Scientist: The target is a response regulator receiver protein from Thermodesulfobacteriota.

Target sequence: MTIHVLLVDDEVDFVQTLAERLRIRGMTVDTAHDGEHALQIVNDCGASVMVLDLRLPGMDGLEVLRHVRKQCPRMQVIMLTGHGGRKDEDSARVIGAYEYLNKPVDISQLSEVIAAAAEEAALQGAE

Starting nanobody: QVQLVESGGGLVQAGGSLRLSCAASGFTGGIIWVYWYRQAPGKEREWVAAIAYRGSYTRYADSVKGRFTISRDNAKNTVYLQMNSLKPEDTAVYYCNVERRLLGEEAYFYWGQGTQVTVSA

Here is the predicted structure of the unmutated complex.
Amino acid sequence: MTIHVLLVDDEVDFVQTLAERLRIRGMTVDTAHDGEHALQIVNDCGASVMVLDLRLPGMDGLEVLRHVRKQCPRMQVIMLTGHGGRKDEDSARVIGAYEYLNKPVDISQLSEVIAAAAEEAALQGAE
Amino acid sequence: QVQLVESGGGLVQAGGSLRLSCAASGFTGGIIWVYWYRQAPGKEREWVAAIAYRGSYTRYADSVKGRFTISRDNAKNTVYLQMNSLKPEDTAVYYCNVERRLLGEEAYFYWGQGTQVTVSA
């Protein structure tokens, strides 16, 4: 099964590097650098996993998360951020993020949690 | 009626082992994560370990890495915490916590009543 990932983060070089690393690991990866673009891509619910930064221009990551939970409830969202605290993590988990990770993150760890999230997305679709 | 029942606590000497169990019943789907937390007297409750309900992904607090192992028995709807090389500072009440999220809904967190672990020097 090919995992379809949407990376959402305003740091373009970080996103490009991360996308390349995930593609090498066999994933299909789309990227967005702000919340509005991310929501446009999410519209067709094509990705099974979103990796989402908490701080985005013009729209915070929790707003994007809330939209995804309503629009594409099977898509699993992993928060990946350098700027969050306990309150942000607690909020993200209540809204329904699959996991919350702080930067920096090991690519092997990130790949493992993406795979777990994709499996959850697939199983929720079958139920 | 959802229920979480922890068991396996007790008194053990430092260096010893215990295996805690969390039996989940009444959940008709939607379990995403199962966690172990612990609370020592006079301290805040702290996270210990987590396992994705589906699949094999696990996480551990730094203080227990290499000593504790979380696992799940699919046939029994039971999650375990194997605790090895126990230290007096592991003394606490250990709680099972289930994160449940039905499709299109917010997550809800369910707590067990806890099981006491006491590690003597």
């Amino acid at each position: 099964m090919t995992i379809h990932v949407l990376l959402v983060d305003d740091e373009v070089d970080f996103v490009q590097t991360l996308a390349e690393r995930l593609r090498i690991r066999g994933m299909t990866v789309d990227t967005a650098h702000d919340g509005e673009h991310a929501l446009q891509i999410v519209n067709d619910c094509g990705a099974s996993v979103m990796v989402l930064d908490l701080r985005l221009p013009g729209m915070d990551g929790l707003e994007v998360l809330r939209h995804v939970r309503k629009q594409c409830p099977r898509m699993q969202v992993i928060m990946l951020t350098g700027h969050g605290g306990r309150k942000d993590e607690d909020s993200a988990r209540v809204i329904g993020a699959y996991e919350y990770l702080n930067k920096p993150v090991d690519i092997s760890q990130l790949s493992e949690v993406i795979a777990a999230a994709a499996e959850e997305a697939a199983l929720q679709g079958a139920e | 009626q959802v229920q979480l029942v922890e068991s396996g606590g007790g008194l053990v000497q430092a260096g010893g082992s215990l295996r805690l169990s969390c039996a989940a019943s009444g959940f008709t789907g939607g379990i995403i994560w199962v966690y172990w937390y612990r609370q020592a007297p006079g301290k805040e409750r702290e996270w210990v370990a987590a396992i994705a309900y589906r699949g094999s992904y696990t996480r551990y607090a730094d203080s227990v890495k290499g000593r504790f192992t979380i696992s799940r028995d699919n046939a029994k709807n039971t999650v375990y915490l194997q605790m090895n090389s126990l230290k007096p500072e592991d003394t606490a009440v250990y709680y099972c916590n289930v994160e449940r999220r039905l499709l299109g809904e917010e997550a809800y967190f369910y707590w067990g009543q806890g099981t006491q672990v006491t590690v003597s020097a």

Colleague: All structures and binding effects here are computational predictions, with no experimental measurements behind them.

Scientist: Numbering each chain sequentially, what does R101L in the nanobody's CDR3 do?

Colleague: Predicted binding is much weaker. The binder's Arg101 packs against the target's Arg69 and Gly96, and hydrogen-bonds to Gln76 and the backbones of Gly96 and Ala97. Leucine's side chain cannot make those bonds, which probably outweighs relieving the repulsion with Arg69. The variant has no reliable pose, so the starting sequence remains the working design.

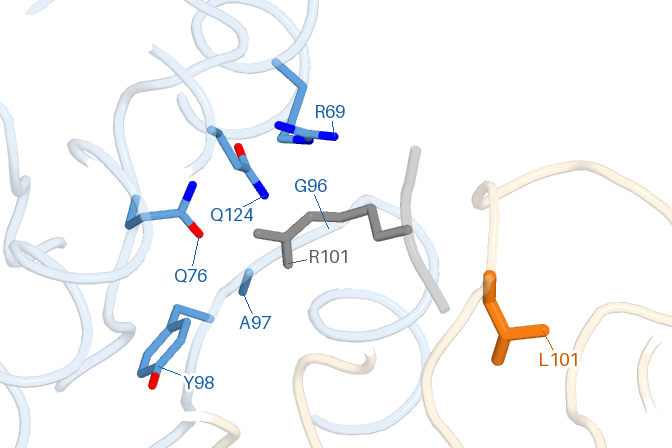
R101L overlaid on the earlier pose near target Arg69, Gln76 and Gly96, with the old side chain gray, the new one orange and target residues blue. The close-ups each come from a single predicted structure, whose polar contacts are dashed; a bond that most other predictions lack is treated as absent in the text.

Scientist: What about Y57K, in CDR2?

Colleague: That variant is far less likely to bind, by the model. The binder's Tyr57 lies against Glu112, Val113 and Ala116 on a target helix. Lysine could pair with the glutamate, but no dependable complex emerges, suggesting that the ring's broad surface matters more.

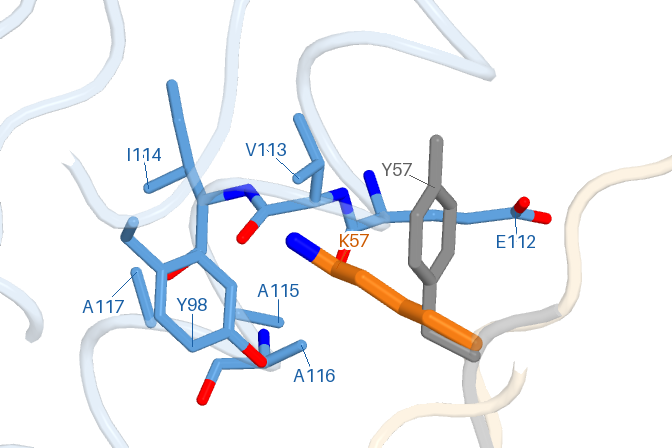
Y57K overlaid on the earlier pose beside target Glu112, Val113 and Ala116.

Scientist: And R101V?

Colleague: Predicted binding falls sharply, and the pose is uncertain. Valine is short and nonpolar, with neither arginine's reach toward the target's Gln76 nor its hydrogen-bond donors. As with leucine, losing that polar network is the likely cost.

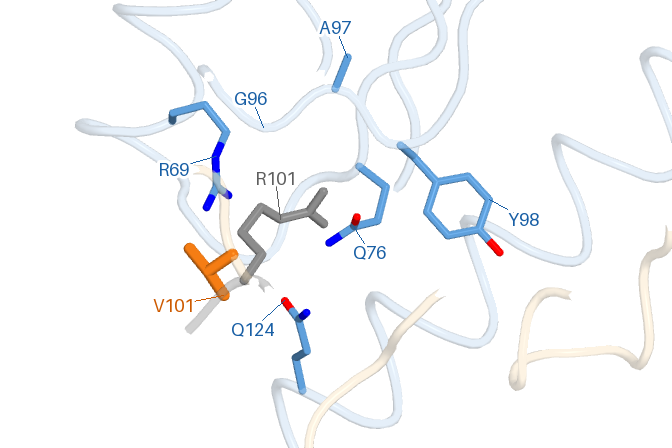
R101V overlaid on the earlier pose near target Gln76, Gly96 and Ala97.

Scientist: How does E106A fare in CDR3?

Colleague: By the model, it is much less likely to bind. The binder's Glu106 rests against the target's Val94. Alanine offers less surface for that contact, although without a trustworthy pose the explanation is tentative.

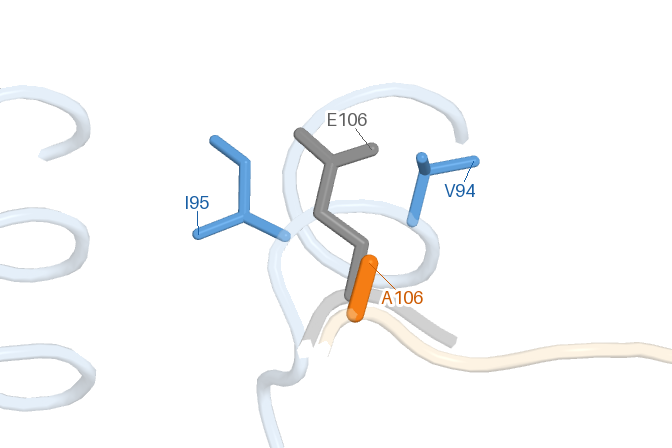
E106A beside target Val94 and Ile95.

Scientist: Does E106S behave any differently?

Colleague: No, predicted binding is far weaker here too, with no settled pose. Serine is polar but short and uncharged, so polarity alone apparently cannot replace the glutamate beside the target's Val94.

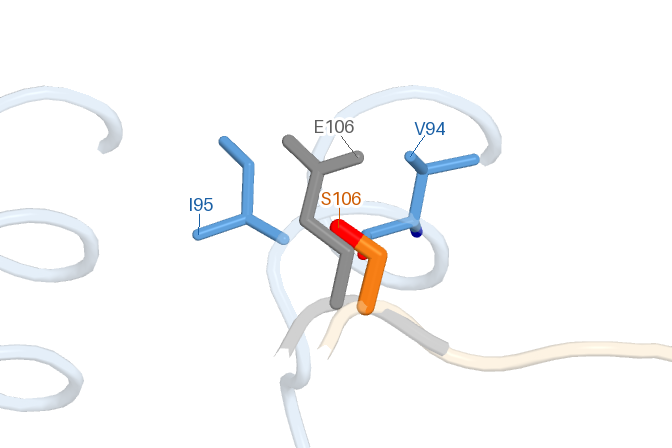
E106S next to target Val94 and Ile95.

Scientist: What happens with E106L/F109N, both in CDR3?

Colleague: The pair makes binding much less likely, by the model, and leaves the complex uncertain. Leucine might suit the target's Val94, but it removes Glu106's charge. Meanwhile, asparagine replaces the binder's Phe109 ring, which covers the target's Arg93 and Val94. Either edit could be responsible.

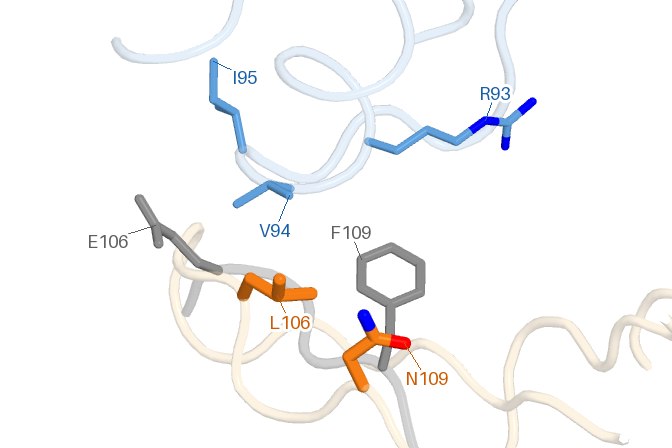
E106L/F109N overlaid on the earlier pose near target Arg93, Val94 and Ile95.

Scientist: What does G55N do in CDR2?

Colleague: It greatly weakens predicted binding. The binder's Gly55 only grazes the target's Glu119, so lost contacts explain little. Asparagine may fit poorly this close to the helix, but there is no reliable pose to check that against.

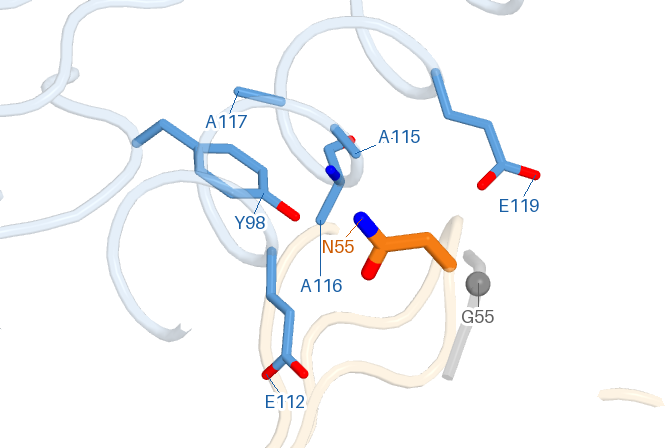
G55N overlaid on the earlier pose near target Ala116 and Glu119.

Scientist: And the combination Y57H/A107M?

Colleague: It is far less likely to bind, by the model, which cannot place it with confidence. Histidine offers a smaller, more polar ring than Tyr57 to the target's Val113 and Ala116. In CDR3, the binder's Ala107 nestles against the target's Val94, sharing a backbone hydrogen bond that a bulky methionine might disturb. The two effects cannot be separated.

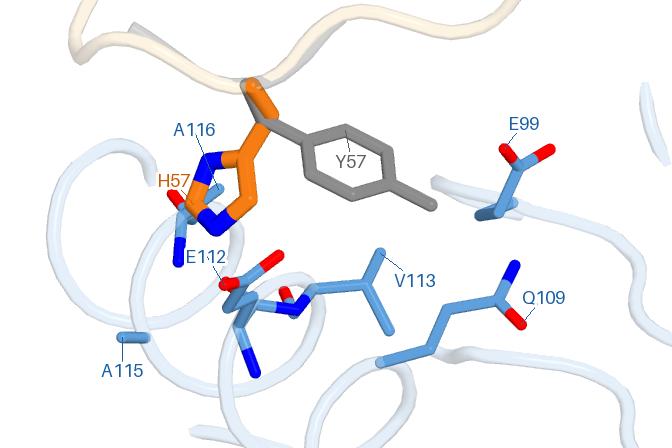
Y57H overlaid on the earlier pose beside target Glu112, Val113 and Ala116.

Scientist: How about L103R, in CDR3?

Colleague: Predicted binding drops steeply, with no convincing pose. The binder's Leu103 touches the target's Pro73, Arg74 and Gln124. Arginine would bring a long, positive side chain near Arg74, plausibly a poor match.

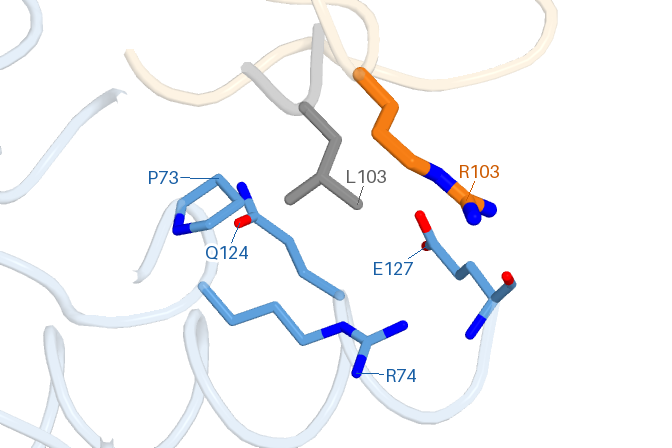
L103R overlaid on the earlier pose near target Pro73, Arg74 and Gln124.

Scientist: What comes of R54T/E105R?

Colleague: Much weaker predicted binding, and an unresolved pose. In CDR2, the binder's Arg54 forms salt bridges with the target's Glu120 and Glu127, which threonine cannot do. In CDR3, the backbone of Glu105 hydrogen-bonds to the target's Arg69, so arginine there could bring like charges together. Both may hurt, and the working design is still the starting one.

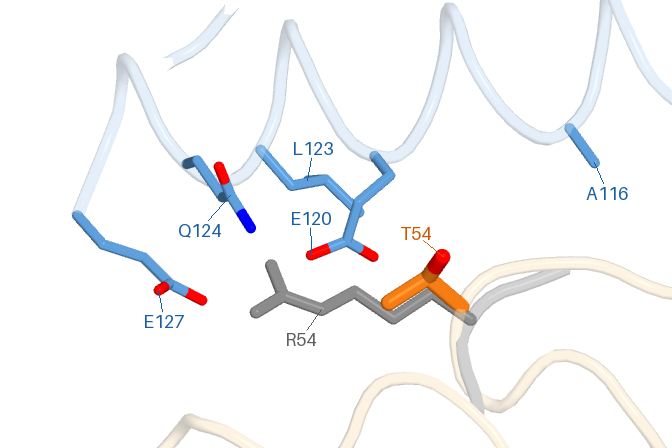
R54T overlaid on the earlier pose near target Glu120, Leu123 and Glu127.

Scientist: What about E99Q in the nanobody's CDR3?

Colleague: Predicted binding is stronger, and this becomes the working design. Glutamine keeps glutamate's size without its charge, and both merely brush the target's Arg93 and Ala97. Elsewhere, the binder's Trp33 stops packing on the target's own Glu99, and its Tyr35 loses a hydrogen bond to Arg93. Those contacts don't explain the gain, though a neutral group may be easier to bury near the interface.

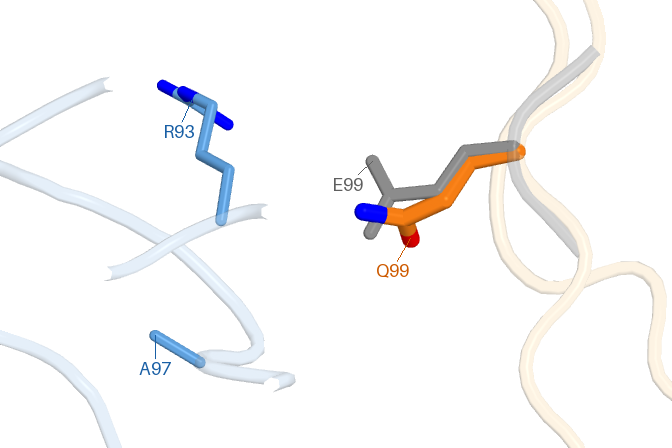
E99Q near target Arg93 and Ala97.

Scientist: And L103P on top of that?

Colleague: The design is more likely to bind, by the model, so the proline is carried forward. It keeps leucine's contact with the target's Pro73 but gives up Arg74 and Gln124, while the binder's Arg101 loses its bond to the Ala97 backbone. Since contacts shrink, the benefit may come from proline stiffening CDR3 in a suitable shape.

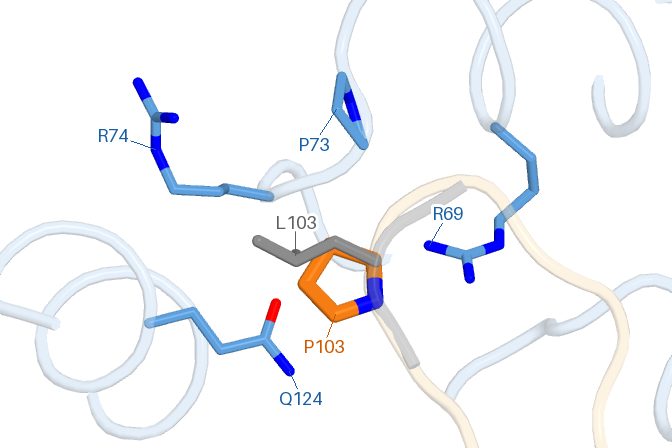
L103P near target Arg69, Pro73 and Arg74.

Scientist: What does the step G55S/R59K do in CDR2?

Colleague: It strengthens predicted binding, and both edits join the working design. The binder's Ser55 packs on the target's Ala116, where glycine only skimmed Glu119. Serine may be small enough to fit where asparagine seemingly is not. Lys59 keeps arginine's salt bridge to the target's Glu99, without the packing there or the close approach to positive Arg93. The binder's Tyr35 also regains its hydrogen bond to Arg93. Neither edit appears alone, so neither can take the credit.

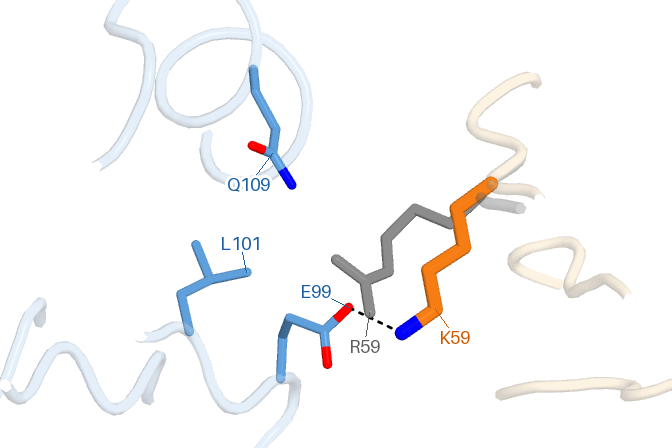
R59K near target Glu99, Leu101 and Gln109.

Scientist: How does W33Y, in CDR1, compare?

Colleague: Predicted binding is weaker, so tryptophan stays. Either ring packs on the target's Tyr98 and hydrogen-bonds to its backbone, and the binder's Tyr57 even gains a bond to the target's Glu99. The contacts don't account for the loss, though the larger ring may fill the space better.

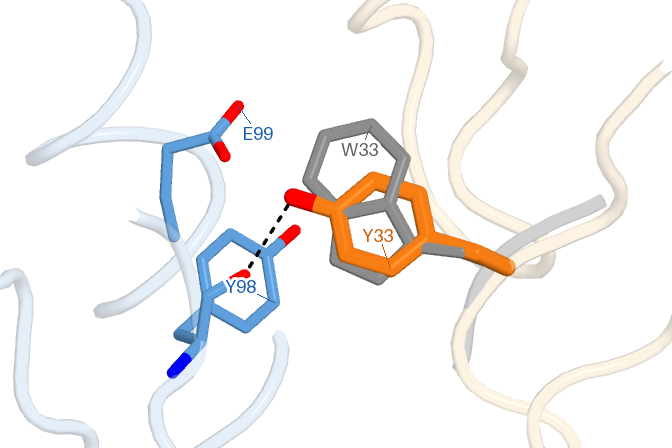
W33Y beside target Tyr98 and Glu99.

Scientist: And R54A by itself?

Colleague: By the model, it is less likely to bind than the working design. Alanine touches the target's Glu120 but loses the salt bridges to Glu120 and Glu127 and the packing on Leu123. The binder's Ser55 picks up Glu119, while its Pro103 loses the target's Pro73. This acidic patch seems to favor a long, positive side chain, so Arg54 stays.

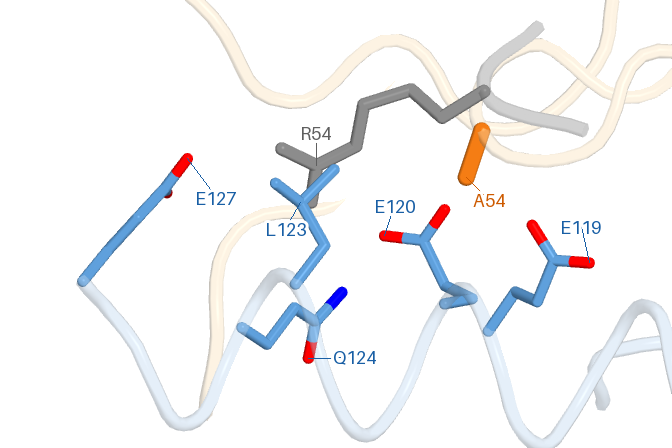
R54A near target Glu120, Leu123 and Glu127.

Scientist: What does Y35W do in CDR1?

Colleague: Predicted binding is essentially unchanged. The binder's Tyr35 hydrogen-bonds to the target's Arg93, whereas tryptophan packs against it. One interaction appears to compensate for the other, and the working design keeps tyrosine.

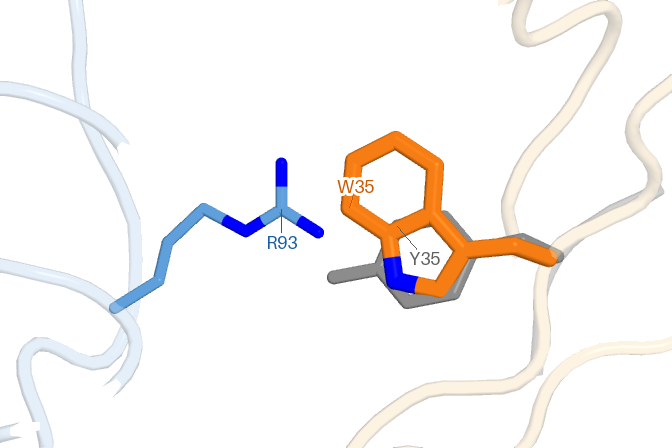
Y35W beside target Arg93.

Scientist: And R101Y?

Colleague: That makes predicted binding far weaker. Tyrosine still packs on the target's Gly96 and finds a hydrogen bond to the Arg93 backbone. However, it loses arginine's bonds to Gln76 and the Gly96 backbone, along with the packing on Arg69. Together with leucine and valine, this suggests that the site needs arginine's particular reach and hydrogen bonding.

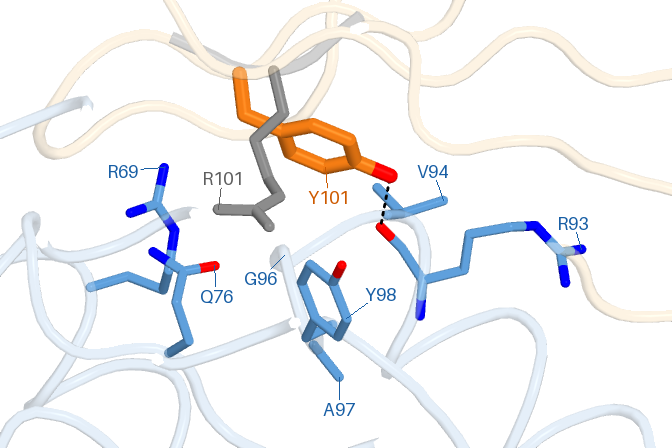
R101Y near target Arg69, Gln76, Arg93 and Gly96.

Scientist: Which design comes out best overall?

Colleague: The one carrying G55S/R59K/E99Q/L103P. Its predicted binding is much stronger than the starting nanobody's, and its interface is modelled with confidence.

Final sequence: QVQLVESGGGLVQAGGSLRLSCAASGFTGGIIWVYWYRQAPGKEREWVAAIAYRSSYTKYADSVKGRFTISRDNAKNTVYLQMNSLKPEDTAVYYCNVQRRLPGEEAYFYWGQGTQVTVSA

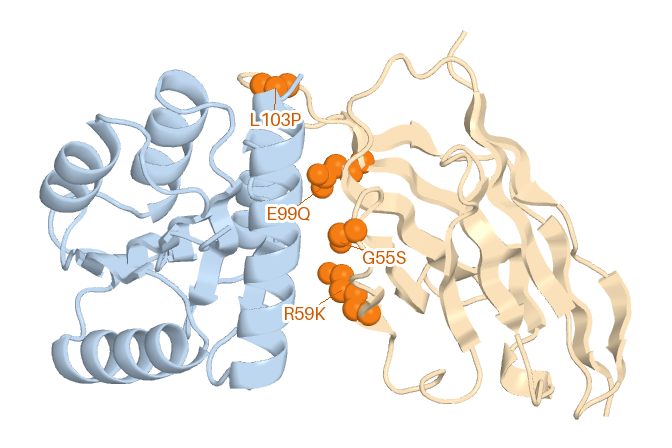
The final complex, with the target pale blue, the binder pale orange and side chains that differ from the start shown as orange spheres.

Scientist: So what does this target want from a binder?

Colleague: In CDR3, the predictions favor Arg101 bonding to the target's Gln76 and Gly96, proline at 103 against Pro73, and neutral glutamine at 99. They also favor keeping Glu106 beside the target's Val94. Ala107 and Phe109 contact Val94 and Arg93, respectively, though neither is tested alone.

In CDR2, they favor Arg54 facing the target's Glu120 and Glu127, and Tyr57 lying along its helix. A small Ser55 against Ala116 and Lys59 opposite the target's Glu99 are favored as a pair. In CDR1, Trp33 suits the target's Tyr98, while position 35 accepts tyrosine or tryptophan beside Arg93.

The predictions argue against replacing Arg101 with leucine, valine or tyrosine, shortening Arg54 or Glu106, and placing asparagine at 55, lysine at 57 or arginine at 103.